Researcher: The target is a chromo domain-containing protein from Macrosiphum euphorbiae: MSVRENDNTTTPNSETKIMEEILGVTKFDENLTFLVKWANIEEPQIILAEQLNLLYPQKVIKYYEARLRFD

The starting binder is a nanobody: QVQLVESGGGVVQPGRSLRLSCAASGSTSRLLAMGWYRQAPGKQRELVASITIALGRTNYADSVKGRFTISRDNSKNTMYLQMNSLKPEDTAVYYCYAEVFTTDIPRDPDKYRYWGQGTQVTVSS

Numbering runs sequentially along each chain. Where is the site?

Modeller: It lies mostly on target strands, covering L23 to F28, N31, T33 to L35, Q45, I46 and L48, with D29, E43 and P44 in loops. All structures and binding effects here are computed, not measured.

Researcher: What does L32H do in the nanobody's CDR1?

Modeller: It ranks worse than the starting design. The leucine rests against target F28, T33 and I46, and with histidine the binder has no reliable placement. A polar ring probably suits this largely hydrophobic patch poorly.

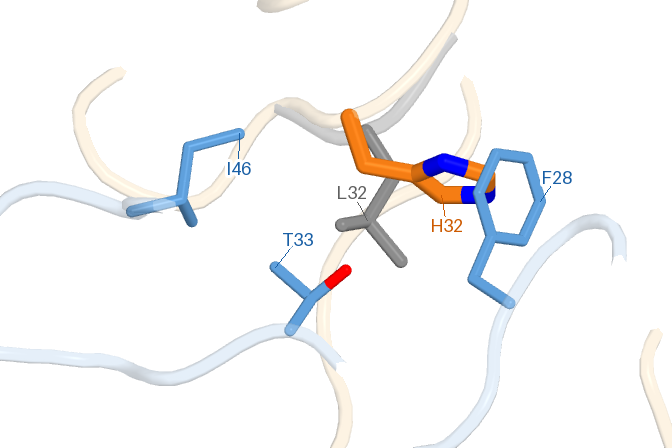
L32H overlaid near target F28, T33 and I46, with the old side chain gray, the new one orange and target residues blue. Only one of the repeated predictions is pictured each time, with dashes for its possible hydrogen bonds; the discussion ignores those that don't recur across predictions.

Researcher: And L31Q, next door?

Modeller: That edit is computed to be unfavorable. Binder L31 only grazes target I46, yet glutamine leaves the pose uncertain. So slight a contact doesn't explain the result.

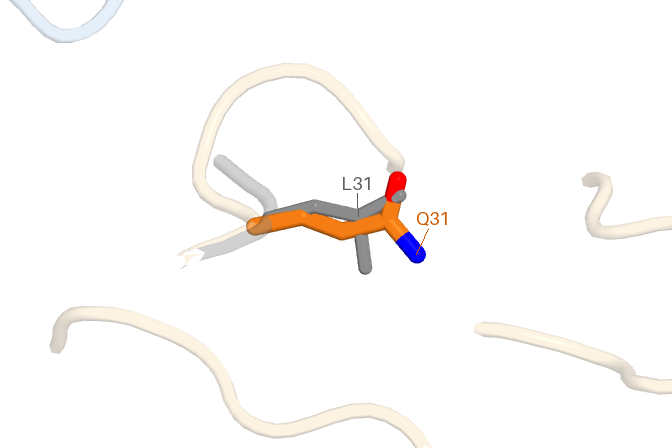
L31Q overlaid, with no target residue near enough to draw.

Researcher: How about a charge there, L31E?

Modeller: It is predicted to bind worse. The leucine's glancing contact with target I46 again gives way to an unresolved pose. Both replacements are polar, so hydrophobic character may help shape this loop.

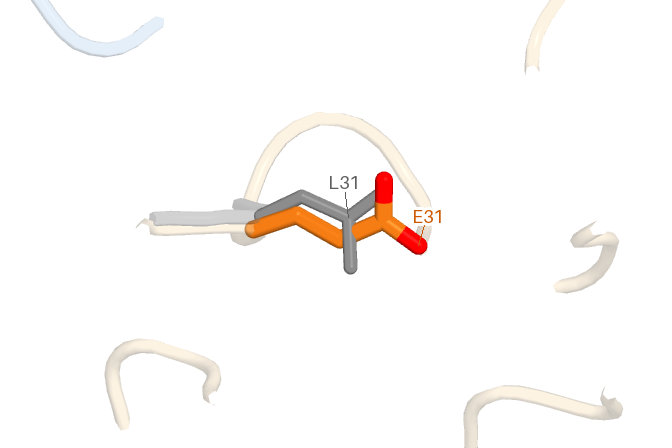
L31E overlaid, with no target residue in range.

Researcher: What happens with F101R in CDR3?

Modeller: The modelled interaction gets weaker. The phenylalanine lies across target G24, V25, T26, F34, L35 and I46, while the arginine candidate finds no dependable pose. A flexible, charged chain is likely a poor substitute for a flat ring on that mostly nonpolar surface.

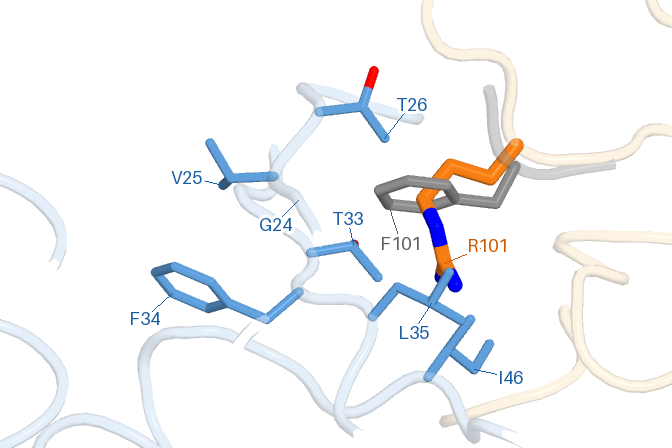
F101R overlaid beside target G24 to T26, T33 to L35 and I46.

Researcher: Back in CDR1, what about S29R?

Modeller: This candidate is inferior by the score. The serine hydrogen-bonds to the backbone of target P44, and with arginine the docking becomes uncertain. A long side chain may not fit so near the target's main chain.

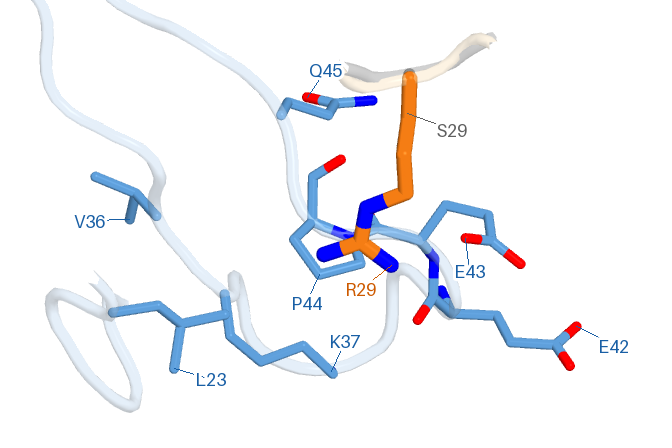
S29R overlaid among target residues including E43, P44 and Q45.

Researcher: How does L55P fare in CDR2?

Modeller: It ranks worse, so the starting sequence remains the working design. The leucine meets target L48, whereas the proline candidate cannot be placed reliably. Proline offers less nonpolar reach and restricts the backbone, and either could matter.

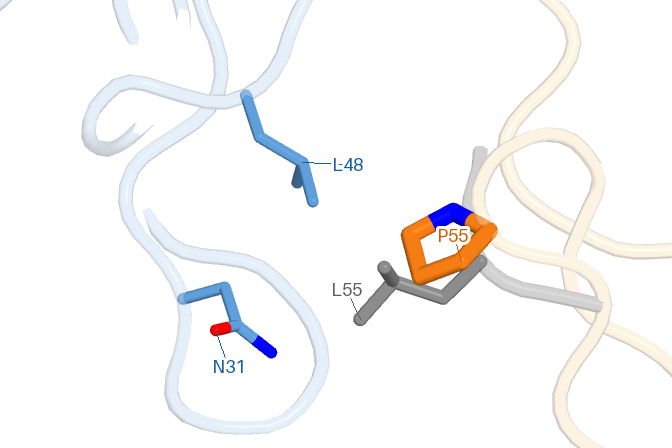
L55P overlaid near target N31 and L48.

Researcher: What does L31I give in CDR1?

Modeller: It is predicted to bind better and becomes the working design. Isoleucine brushes target I46 just as leucine does, so the contacts don't account for the gain. Unlike glutamine and glutamate it stays hydrophobic, and its branching near the backbone may steady the loop.

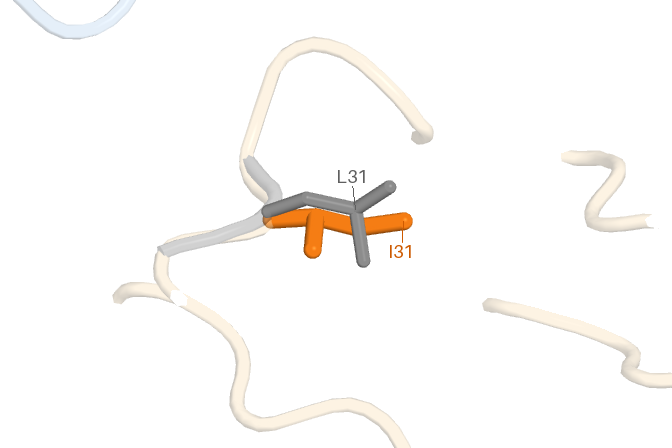
L31I, with no target residue close enough to show.

Researcher: Suppose L32F is added to that?

Modeller: The candidate ranks far worse. Leucine's fit against target F28, T33 and I46 is replaced by a doubtful pose. Phenylalanine is hydrophobic too, which suggests that size and shape matter here.

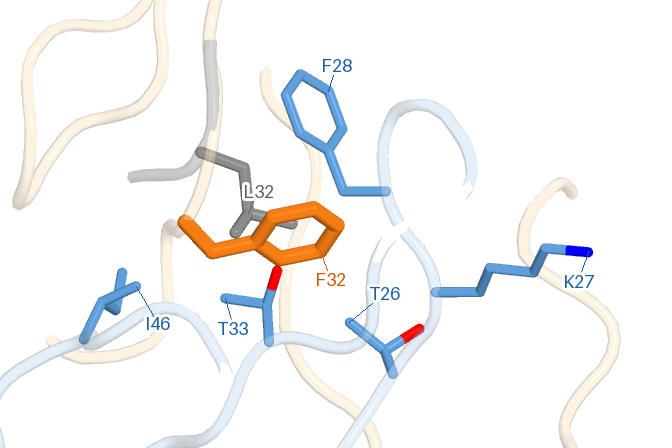
L32F with target T26, K27, F28, T33 and I46.

Researcher: And R57H in CDR2?

Modeller: The modelled interaction gets stronger, and the working design now carries L31I/R57H. Arginine's salt bridge with target D29 gives way to a histidine that both hydrogen-bonds to D29 and rests against it. Binder K111 also gains contact with target F28. The shorter side chain may let the surfaces settle closer together.

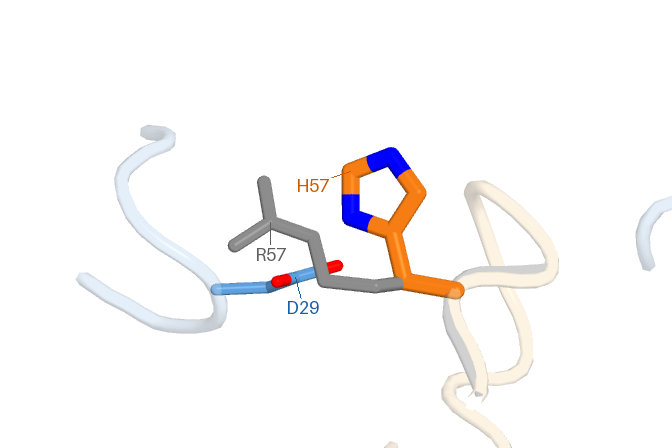
R57H overlaid beside target D29.

Researcher: What about I53R in the same loop?

Modeller: The ranking is essentially unchanged, and the edit is not kept. The isoleucine has no lasting contact with the target, while arginine reaches target I46. That extra contact brings no evident benefit.

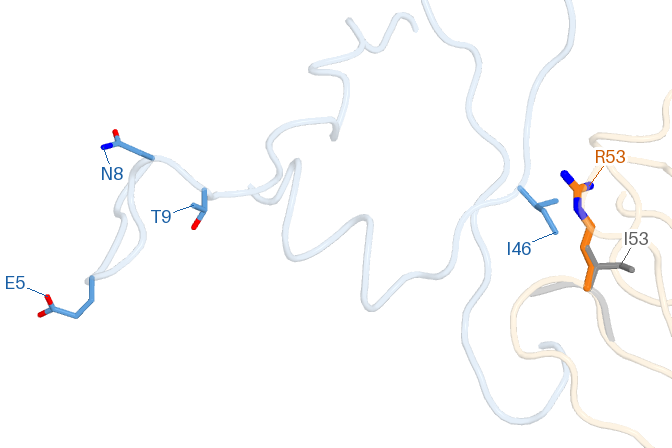
I53R with target E5, N8, T9 and I46.

Researcher: How does L55H compare, also in CDR2?

Modeller: It is computed to be strongly unfavorable. Histidine keeps leucine's contact with target L48 and also touches and hydrogen-bonds to target N31. However, binder T52 loses its hydrogen bond to target D29, and binder K111 loses its bond to target T26. The new interaction seems to come at the expense of the wider fit.

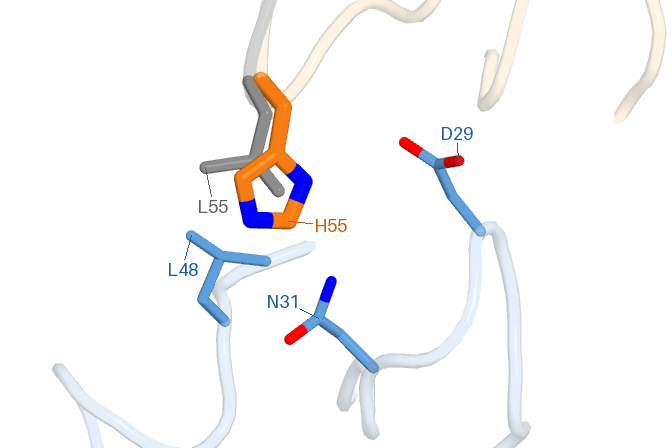
L55H with target D29, N31 and L48.

Researcher: What does S29E do in CDR1?

Modeller: It is predicted to bind much worse. In the working design, the serine hydrogen-bonds to the target's P44 backbone, lies against Q45 and makes a main-chain hydrogen bond with I46. With glutamate, no trustworthy pose emerges. Long side chains of either charge do poorly, which points to limited room.

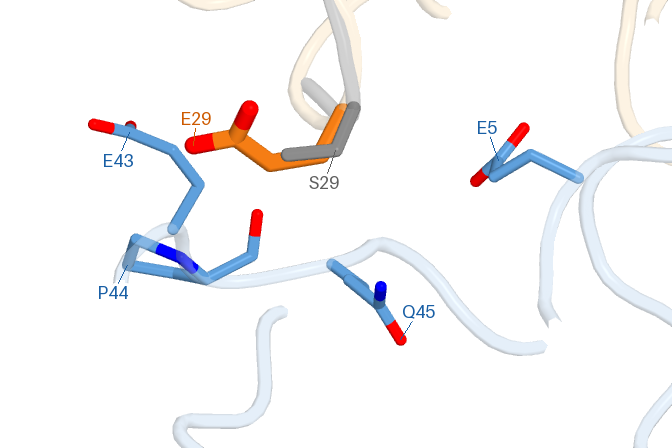
S29E overlaid near target E5, E43, P44 and Q45.

Researcher: And its neighbor, with R30L?

Modeller: By the score it is far inferior. The arginine lies along target L35 and P44, and leucine leaves the binder's placement in doubt. Arginine's long stem may supply packing that leucine cannot reach, or its charge may help against this acidic target.

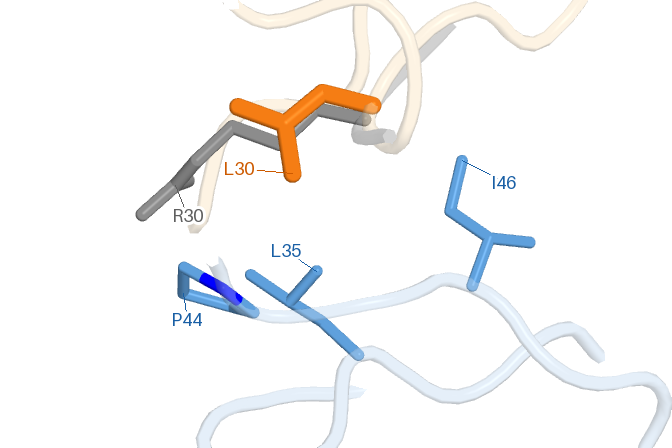
R30L with target L35, P44 and I46.

Researcher: What does L32F do now that the working design includes R57H?

Modeller: Once more it ranks far worse. Leucine still sits against target F28, T33 and I46, and phenylalanine still yields no secure pose. The CDR2 edit apparently makes the ring no easier to accommodate.

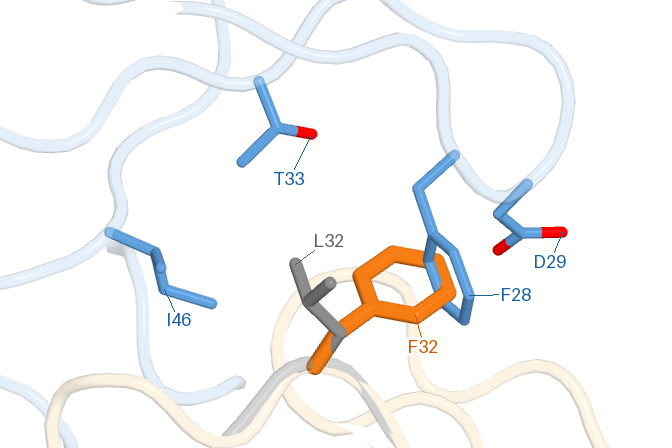
L32F overlaid near target F28, D29, T33 and I46.

Researcher: How does T52N fare in CDR2?

Modeller: The modelled interaction weakens. Threonine touches target F28 and D29 and hydrogen-bonds to D29. Asparagine keeps the bond but loses the packing, and binder H57 loses both its bond and its contact with D29. Threonine's compact, branched shape probably lets both binder residues engage that aspartate.

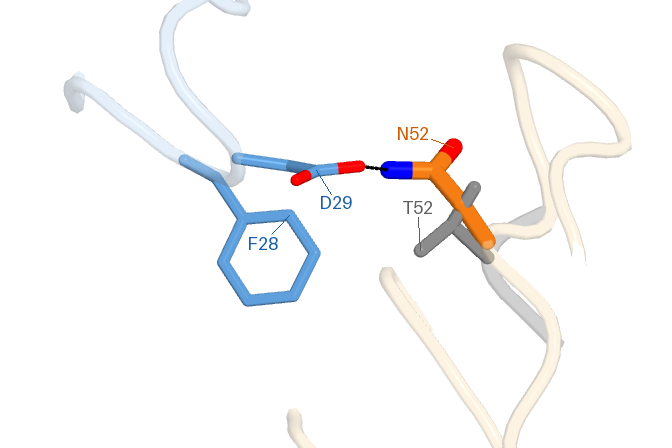
T52N with target F28 and D29.

Researcher: What about a smaller residue in CDR1, L32V?

Modeller: That is predicted to bind far worse. Valine gives an uncertain pose and may be too short to span target F28, T33 and I46 as leucine does. With the histidine and phenylalanine results, this suggests a spot closely matched to leucine.

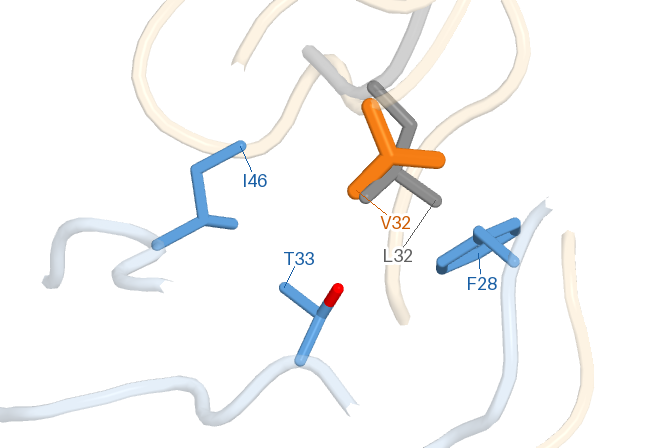
L32V with target F28, T33 and I46.

Researcher: And I105S in CDR3?

Modeller: It is superior by the score and joins the working design. Neither isoleucine nor serine touches the target consistently, so the contacts offer no explanation. A small polar residue might simply suit this part of the loop.

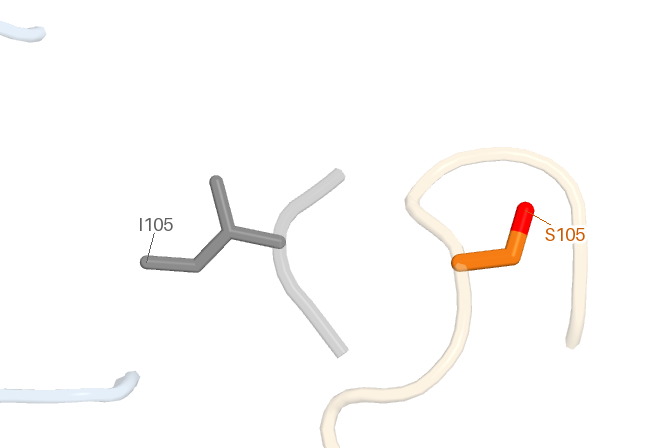
I105S overlaid, with no target residue near enough to draw.

Researcher: What does E99L do, earlier in CDR3?

Modeller: It ranks about level and is not carried forward. Glutamate and leucine both rest against target F28, so the contact seems to need some side-chain carbon more than a charge.

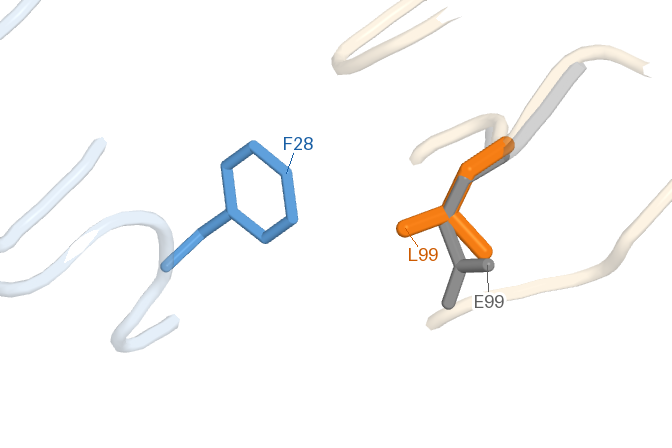
E99L with target F28.

Researcher: Which design comes out on top?

Modeller: The one with L31I/R57H/I105S, which ranks far better than the start and has a confidently predicted interface. Its sequence is: QVQLVESGGGVVQPGRSLRLSCAASGSTSRILAMGWYRQAPGKQRELVASITIALGHTNYADSVKGRFTISRDNSKNTMYLQMNSLKPEDTAVYYCYAEVFTTDSPRDPDKYRYWGQGTQVTVSS

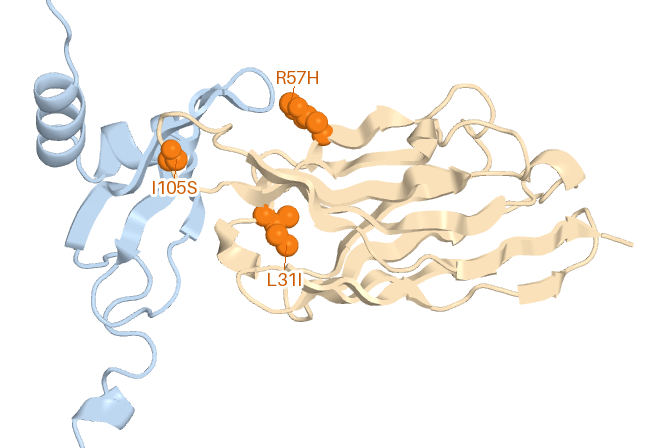
The whole final complex, with the target pale blue, the binder pale orange and the side chains that differ from the start as orange spheres.

Researcher: So what does this target want from a binder?

Modeller: The predictions favor well-fitted hydrophobic side chains over its strands: binder L32 against target F28, T33 and I46, binder F101 across the G24 to T26 stretch and F34, L35 and I46, and binder L55 against target L48. Around these, they favor a small serine at binder position 29 to meet the target backbone, arginine at 30 along target L35, and threonine at 52 with histidine at 57 to share target D29. Binder S27 also hydrogen-bonds to target E43, and binder D110 and K111 to target T26, though no edit tests them directly.

Away from the main contacts, isoleucine is preferred at binder position 31 and serine at 105, while 53 and 99 tolerate the substitutions tried. The predictions argue against rings or a shorter chain at 32, long charged residues at 29, polar ones at 31, leucine at 30, asparagine at 52, proline or histidine at 55, and arginine at 101. They also warn against gaining a hydrogen bond at the cost of those already made to target D29 and T26.